The binder, an antibody Fv, covers two helical stretches and their adjoining loops on a helicase associated domain-containing protein from Streptomycetaceae. This surface mixes charged side chains with small and hydrophobic ones.

Target sequence: MERARRRERARSSQWTTTWASNLAAARQYAERGGHLDVPRSHVETIDGTAHTLGIFIANQRARRAGLAPERVAELTALGMRWG

Starting binder: VH: QVQLQQSDAELVKPGASVKISCKASGYTFTSYRMHWVKQKPEQGLEWIGYITPYDGSTKYNEKFKGKATLTADKSSSTAYMQLNSLTSEDSAVYFCKMNQGQYWGQGTTLTVSS VL: DIVMTQSQKFMSTSLGNRVSVTCKASQNVESFLAWFQQKPGQSPKTLIYSANRRPSGVPDRFTGSGSGTDFTLTINNVQSEDLAEYFCQQGNSGLYTFGGGTKLEIK

Predicted structure:
Amino acid sequence: MERARRRERARSSQWTTTWASNLAAARQYAERGGHLDVPRSHVETIDGTAHTLGIFIANQRARRAGLAPERVAELTALGMRWG
Amino acid sequence: QVQLQQSDAELVKPGASVKISCKASGYTFTSYRMHWVKQKPEQGLEWIGYITPYDGSTKYNEKFKGKATLTADKSSSTAYMQLNSLTSEDSAVYFCKMNQGQYWGQGTTLTVSS
Amino acid sequence: DIVMTQSQKFMSTSLGNRVSVTCKASQNVESFLAWFQQKPGQSPKTLIYSANRRPSGVPDRFTGSGSGTDFTLTINNVQSEDLAEYFCQQGNSGLYTFGGGTKLEIK
């Protein structure tokens, strides 16, 4: 019971914030850098919280065909290069 | 083609407020932050802050907190900067700028004269 | 705040020469540095972003180099239309500061 509740809270928290927080990191990077050609090792920090943005961007580019159209649109608007 | 069209020059008295506009076209207004920059002759450029039109969030240079208020109207693709309690130190040219894509507005000259 | 220093306020050169404009940051700004050109009575124009990237339409005689704290804008084969003031800007932490500018005069 207690273990199941902890997993559910962790899963719910990660789901509701992961895309939004990664998108915010991508937006901040694009703002400062003028592009989303992010080195794979790059970490972007927002208000003291580290985001592995390079890995995030690489994963979305590799899995473009499986992304929801809304997510493709959000990244494209920030200057994501898909090819 | 991206264009940032700013409102006309203003001549105002000390103590007044002014609201400068920056109308964006040629891109998705809600996708990018809009920055504001102050330029005084011989004093160079100062960053005032930015607004994120998507959600209206702002970030300010500490020097301009209380002086400047940034807003955006998504329906008209227009960003605004209100400057309060004007003094002669606020006389300058003010630019809006979109860092993504490297576009600047044409500038709005503000003259504060007693 | 990160202070951006352009130690040369004025430079003078001749057509065809190479000039280098320098910019020093008080703290590491990685590669998040831009160079702007401003001609009298005009808005600034971006020449370089991300330290060494050139926007479409900017001549390749403008090059940027450096990372961390020391940055250089190099103008090769200086042309008469390069009469302008040149500013650097950092944006590493999402708080932006500008250098004081370097005015280039062409004899």
């Amino acid at each position: 019971m207690e273990r199941a509740r902890r997993r559910e809270r962790a899963r719910s928290s990660q789901w509701t914030t992961t895309w939004a927080s990664n998108l915010a990191a991508a937006r901040q990077y694009a703002e400062r850098g003028g592009h989303l050609d992010v080195p794979r090792s790059h970490v972007e920090t927002i208000d003291g919280t580290a985001h592995t943005l390079g890995i995030f961007i690489a994963n979305q580019r590799a899995r473009r065909a499986g992304l929801a159209p809304e997510r493709v649109a959000e990244l494209t608007a920030l200057g994501m290069r898909w090819g | 083609q991206v264009q940032l069209q700013q409102s006309d020059a203003e001549l105002v008295k000390p103590g007044a407020s002014v609201k400068i506009s920056c109308k964006a076209s040629g891109y998705t207004f809600t996708s990018y932050r809009m920055h504001w920059v102050k330029q005084k002759p011989e004093q160079g450029l100062e960053w005032i802050g930015y607004i994120t039109p998507y959600d209206g969030s702002t970030k300010y240079n500490e020097k301009f907190k209380g002086k400047a208020t940034l807003t955006a109207d998504k329906s008209s693709s227009t960003a605004y900067m209100q400057l309060n309690s004007l003094t002669s130190e606020d006389s300058a040219v003010y630019f809006c700028k979109m860092n993504q894509g490297q576009y600047w507005g044409q500038g709005t000259t503000l003259t504060v004269s007693s | 705040d990160i202070v951006m220093t352009q130690s040369q306020k004025f430079m003078s050169t001749s057509l065809g020469n190479r000039v280098s404009v320098t910019c020093k940051a008080s703290q590491n700004v990685e590669s998040f540095l831009a160079w702007f050109q401003q001609k009298p009575g005009q808005s600034p124009k971006t020449l370089i972003y991300s330290a060494n990237r050139r926007p479409s339409g900017v001549p390749d005689r403008f090059t940027g180099s450096g990372s961390g704290t020391d940055f250089t804008l190099t103008i090769n084969n200086v042309q008469s239309e390069d009469l302008a003031e040149y500013f650097c800007q950092q944006g590493n932490s999402g708080l932006y500061t500008f250098g004081g500018g370097t005015k280039l005069e062409i004899k």

The patch lies within target Arg27 to Asp37 and Glu70 to Gly79. Binder residues carry H: or L: for the heavy or light chain, target residues have no prefix, and numbering is sequential along each chain. All structures and binding changes here are computed, not measured. Each variant is made from and compared with the parent sequence, the best design so far.

## Variant 1

Q: The starting binder has no reliable pose, so the contacts of L:Arg53 in CDR-L2 are unknown. What does L:p.Arg53Ser do?

A: Predicted binding is reduced. The pose stays uncertain, leaving no contacts to explain why.

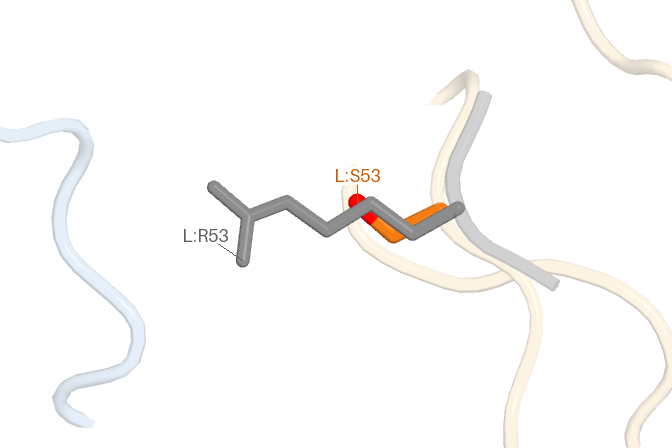
L:p.Arg53Ser, with the old binder laid onto the new pose, shows the old side chain in gray and the new in orange, while target residues, blue elsewhere, are too distant to draw. Throughout, dashed lines are the polar contacts of just the one model drawn; only those that persist from model to model count as bonds in the text.

## Variant 2

Q: How does a neutral amide, L:p.Arg53Asn, fare at the same position?

A: This variant is predicted to bind more weakly, again without a dependable pose. Both replacements remove a positive charge, which may matter.

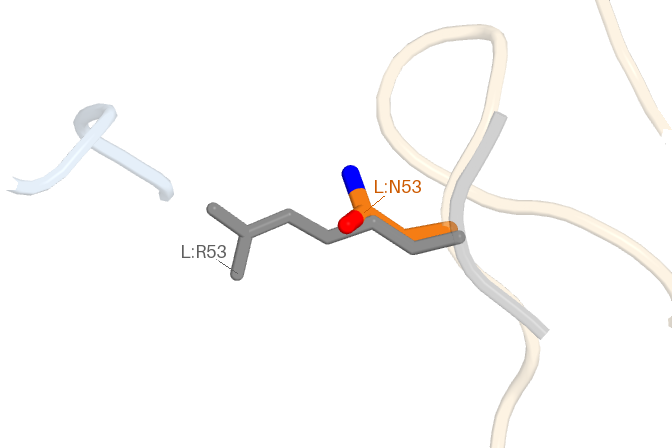
L:p.Arg53Asn, with the old binder laid onto the new pose, has no target residue near enough to draw.

## Variant 3

Q: H:Ser31 in CDR-H1 also has unknown contacts. What follows from H:p.Ser31Tyr?

A: The edit is expected to reduce affinity. The binder still cannot be placed reliably, so the cause is unclear.

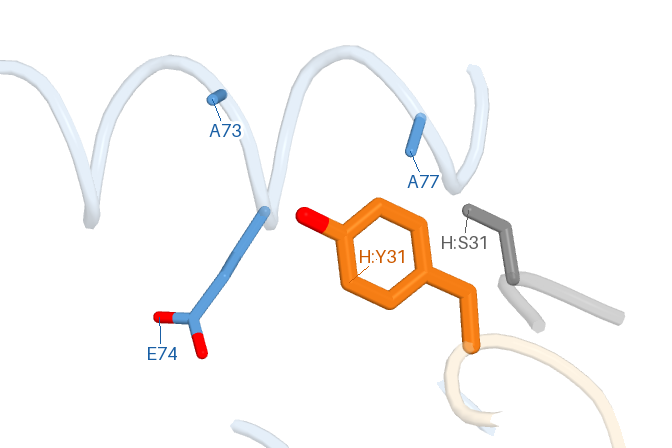
H:p.Ser31Tyr appears with target Ala73, Glu74 and Ala77.

## Variant 4

Q: What happens with L:p.Asn92His in CDR-L3, where the asparagine's partners are unknown?

A: The modelled interaction gets stronger, and this becomes the parent sequence. A clear pose emerges, with the L:His92 backbone hydrogen-bonded to target Arg32. The side chain may help indirectly, by shaping the loop.

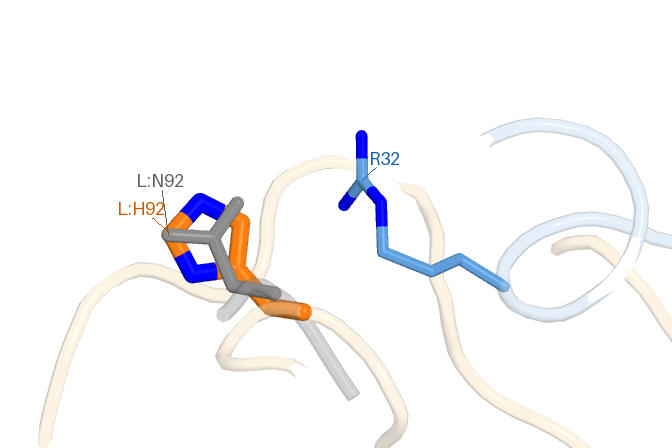
L:p.Asn92His is shown with target Arg32.

## Variant 5

Q: Framework residue L:Tyr49 rests against target Gly34. What does L:p.Tyr49Ser do?

A: The modelled interface deteriorates sharply, and the pose becomes uncertain. Serine probably cannot replace a broad ring lying over glycine's exposed backbone.

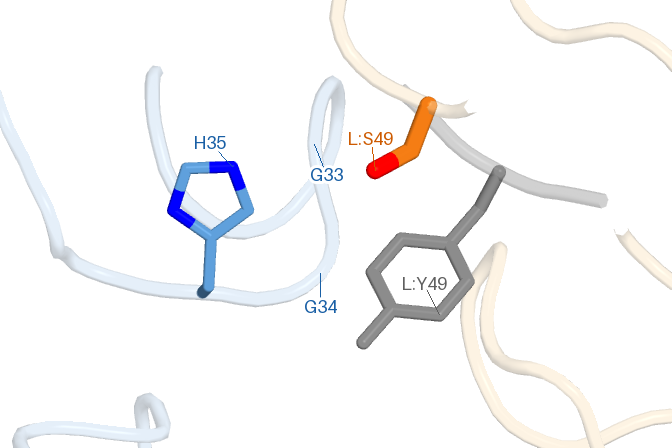
L:p.Tyr49Ser appears with target Gly33, Gly34 and His35.

## Variant 6

Q: L:Phe32 in CDR-L1 lies against target Tyr29, Arg32 and Gly33, L:Tyr49 meets Gly34, and L:Gly91 in CDR-L3 grazes Arg32. How does L:p.Phe32Leu + L:p.Tyr49Phe + L:p.Gly91Ala fare?

A: Predicted binding is greatly reduced, with no reliable pose. Losing the L:Phe32 ring may contribute, but the edits cannot be separated.

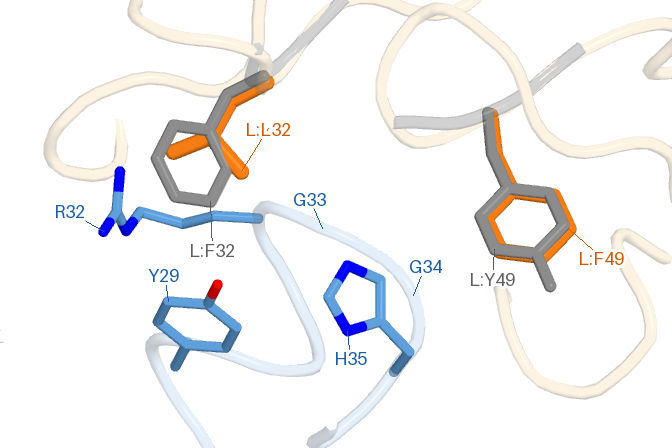
L:p.Phe32Leu + L:p.Tyr49Phe, laid onto the earlier design's pose, appears with target Tyr29 and Arg32 to His35.

## Variant 7

Q: H:Tyr32 in CDR-H1 touches target Ala77 and hydrogen-bonds to its backbone. L:Phe32 covers Tyr29, Arg32 and Gly33, while L:Ser50 in CDR-L2 hydrogen-bonds to His35. What comes of H:p.Tyr32Arg + L:p.Phe32Trp + L:p.Ser50Phe?

A: The modelled interaction gets weaker, and its geometry is doubtful. Phenylalanine cannot make serine's hydrogen bond, one possible cause among several.

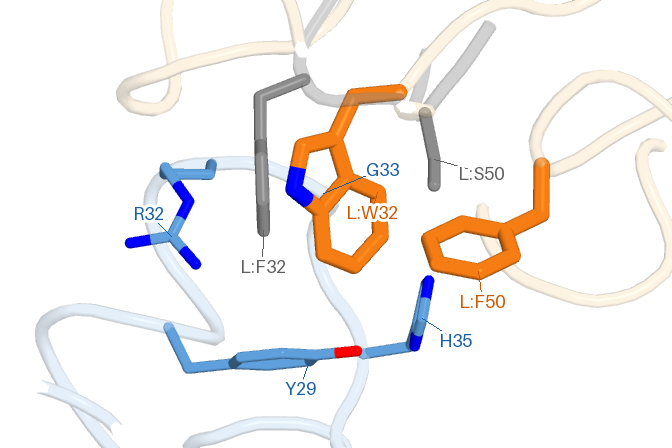
L:p.Phe32Trp + L:p.Ser50Phe is shown with target Tyr29, Arg32, Gly33 and His35.

## Variant 8

Q: L:Ser50 bonds to target His35, and L:Tyr96 in CDR-L3 brushes Glu31 and Arg32. What about L:p.Ser50Leu + L:p.Tyr96Lys?

A: The pair is expected to reduce affinity greatly, and no clear pose remains. A bulky hydrophobe again replaces L:Ser50, hinting that a small polar residue suits this spot, though the lysine could be responsible.

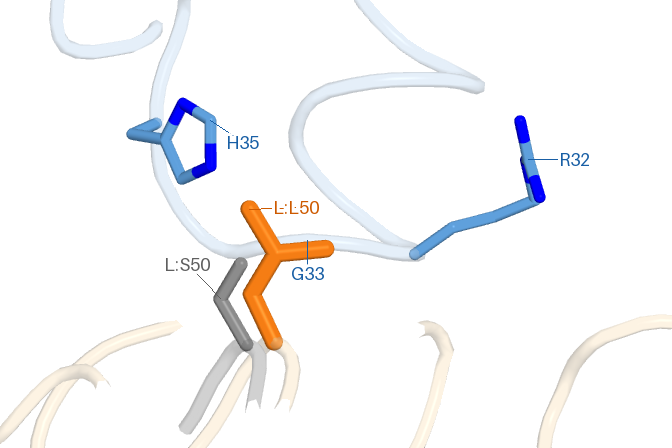
L:p.Ser50Leu, laid onto the earlier design's pose, appears with target Arg32, Gly33 and His35.

## Variant 9

Q: What does L:p.Phe32Trp do alone, enlarging the ring against target Tyr29, Arg32 and Gly33?

A: The variant is predicted to bind much more weakly. Its placement is uncertain, perhaps because the larger ring fits poorly in this parent sequence.

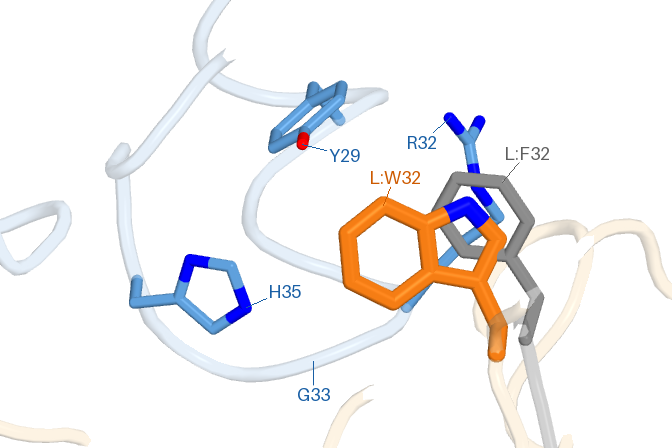
L:p.Phe32Trp is shown with target Tyr29, Arg32, Gly33 and His35.

## Variant 10

Q: H:Arg33 in CDR-H1 leans on target Glu31. What follows from H:p.Arg33Phe?

A: The modelled interface improves, and the edit is carried forward. H:Phe33 contacts target Arg27, Gln28 and Glu31, while H:Tyr54 gains packing against Arg27 and H:Asn99 a hydrogen bond to Glu31. A neutral ring plausibly covers this helix better and avoids repelling Arg27.

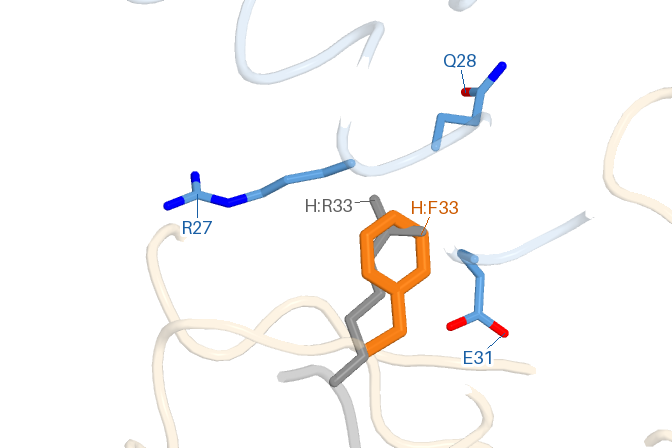
H:p.Arg33Phe appears with target Arg27, Gln28 and Glu31.

## Variant 11

Q: H:Tyr32 still touches and bonds to target Ala77, and L:Phe32 still covers Tyr29, Arg32 and Gly33. How does H:p.Tyr32Phe + L:p.Phe32Trp fare?

A: Predicted binding falls steeply, leaving no trustworthy pose. The tryptophan could account for this, as in variant 9, so the lost hydroxyl need not be the cause.

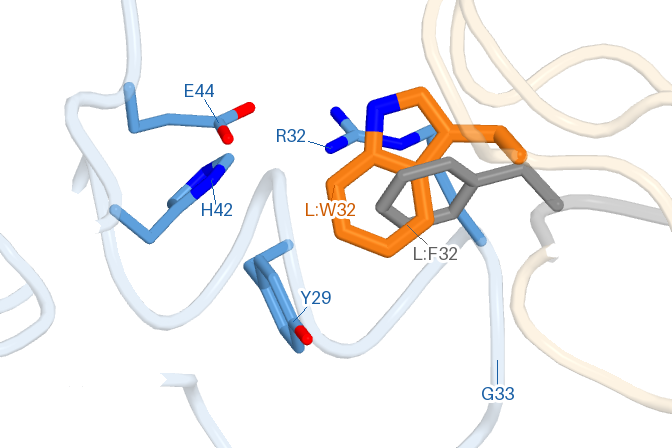
L:p.Phe32Trp is shown with target Tyr29, Arg32, Gly33, His42 and Glu44.

## Variant 12

Q: H:Tyr32 holds target Ala77, and the L:Gly91 backbone now hydrogen-bonds to Arg32. What does H:p.Tyr32Gly + L:p.Gly91Ser do?

A: Predicted binding is improved, and both edits join the parent sequence. H:Gly32 has no stable contact, but L:Ser91 nestles against target Arg32 and hydrogen-bonds to its backbone. L:Tyr96 gains a hydrogen bond to Glu31, while packing is lost between H:Asn99 and Glu31 and between H:Gln100 and Ala30. The serine's contacts may outweigh the losses, though neither edit is tested alone.

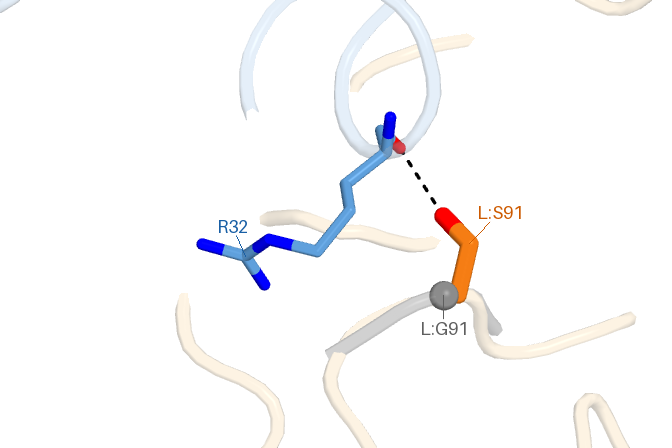
L:p.Gly91Ser appears with target Arg32.

## Variant 13

Q: H:Gln100 in CDR-H3 hydrogen-bonds to the target Ala77 backbone and touches Leu78. What comes of H:p.Gln100Phe?

A: Predicted binding is essentially unchanged, and the parent sequence stays. The ring meets target Gly34 instead, apparently an even trade.

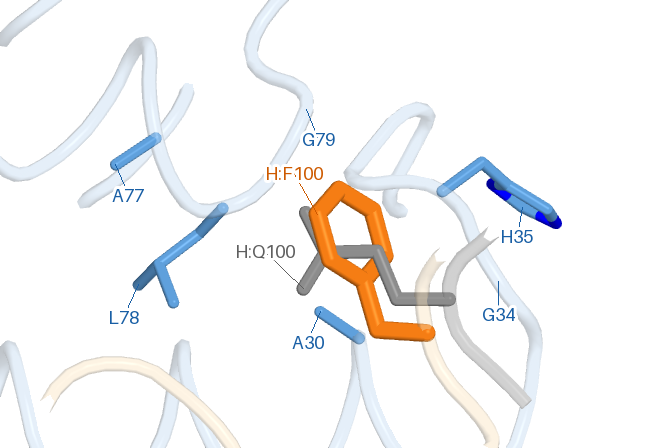
H:p.Gln100Phe is shown with target Ala30, Gly34, His35 and Ala77 to Gly79.

## Variant 14

Q: H:Ser57 in CDR-H2 and L:Leu95 in CDR-L3 lack lasting contacts, whereas L:Phe32 meets target Tyr29, Arg32 and Gly33. What about H:p.Ser57Gly + L:p.Phe32Trp + L:p.Leu95Ile?

A: The modelled interaction gets much weaker. Tryptophan keeps the same partners, the other new residues remain unengaged, and L:Arg53 gains contact with target Asp37. These contacts do not explain the drop.

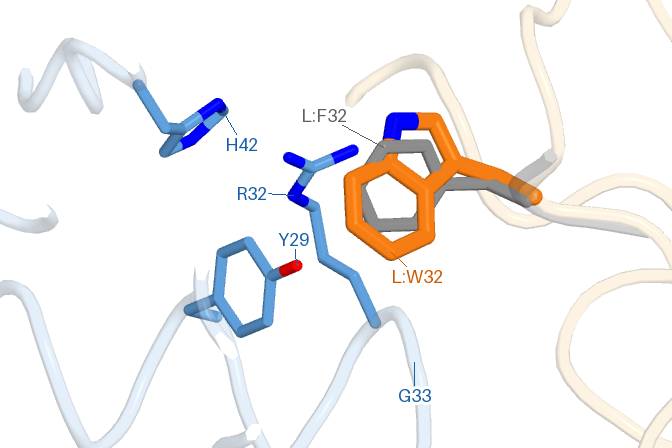
L:p.Phe32Trp appears with target Tyr29, Arg32, Gly33 and His42.

## Variant 15

Q: Neither H:Thr52 in CDR-H2 nor L:Asn52 in CDR-L2 consistently touches the target, and L:Phe32 lies on Tyr29, Arg32 and Gly33. How does H:p.Thr52Leu + L:p.Phe32Trp + L:p.Asn52Ser fare?

A: The combination is expected to enhance affinity and is kept. L:Trp32 retains those partners, L:Ser52 stays unengaged, and H:Leu52 skims target Arg27, Ala77 and Leu78.

The pose shifts: H:Gly32 and target Ala77 form a hydrogen bond between their backbones, and H:Phe33 leaves Arg27 for Ala30 and Leu78. H:His35 and H:Asn99 lose hydrogen bonds to Glu31. The shift may accommodate tryptophan, but no single edit can take the credit.

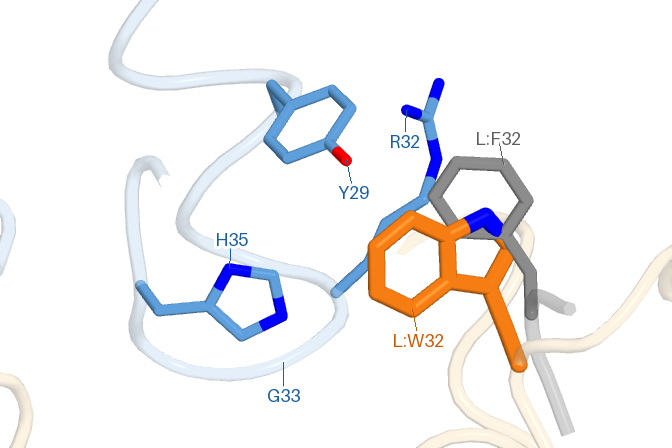
L:p.Phe32Trp is shown with target Tyr29, Arg32, Gly33 and His35.

## What the target wants

Variant 15 is the best design overall. It has a confidently modelled interface and is predicted to bind far more tightly than the start. It carries H:p.Tyr32Gly + H:p.Arg33Phe + H:p.Thr52Leu + L:p.Phe32Trp + L:p.Asn52Ser + L:p.Gly91Ser + L:p.Asn92His.

Final sequence: VH: QVQLQQSDAELVKPGASVKISCKASGYTFTSGFMHWVKQKPEQGLEWIGYILPYDGSTKYNEKFKGKATLTADKSSSTAYMQLNSLTSEDSAVYFCKMNQGQYWGQGTTLTVSS VL: DIVMTQSQKFMSTSLGNRVSVTCKASQNVESWLAWFQQKPGQSPKTLIYSASRRPSGVPDRFTGSGSGTDFTLTINNVQSEDLAEYFCQQSHSGLYTFGGGTKLEIK

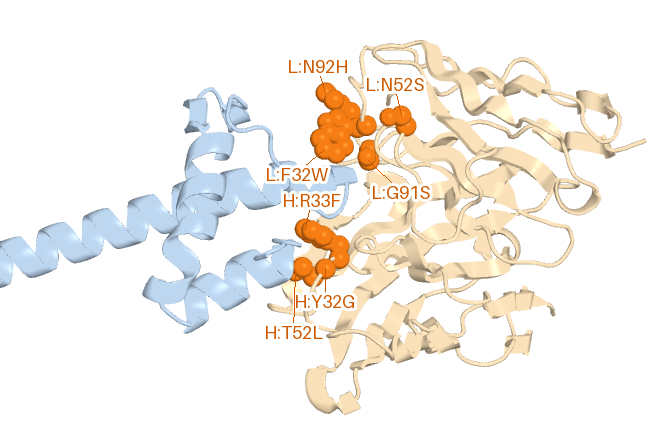
The final complex shows the target in pale blue, the binder in pale orange and side chains changed from the start as orange spheres.

The predictions favor aromatic rings over the helices and loop edge: H:Phe33 on target Ala30, Glu31 and Leu78, H:Tyr54 on Ala73, Glu74 and Ala77, and L:Trp32 on Tyr29, Arg32 and Gly33. Charged and polar partners meet the exposed charges. H:Asp55 forms a salt bridge and H:Ser57 a hydrogen bond with target Arg27, while H:Lys59 and H:Tyr50 do likewise with Glu31.

Small residues suit the target's backbone, with H:Ser31 bonding to Thr76, H:Gly32 to Ala77 and L:Ser91 to Arg32. L:Tyr96 reaches the Glu31 backbone, and L:His92 holds Arg32 through its own backbone.

In the backgrounds tried, the predictions disfavor serine at L:49, serine or asparagine at L:53, tyrosine at H:31 and, less certainly, bulky hydrophobes at L:50. At L:32 they favor keeping phenylalanine unless tryptophan comes with H:Leu52 and L:Ser52, the only setting tried in which it is part of a predicted gain.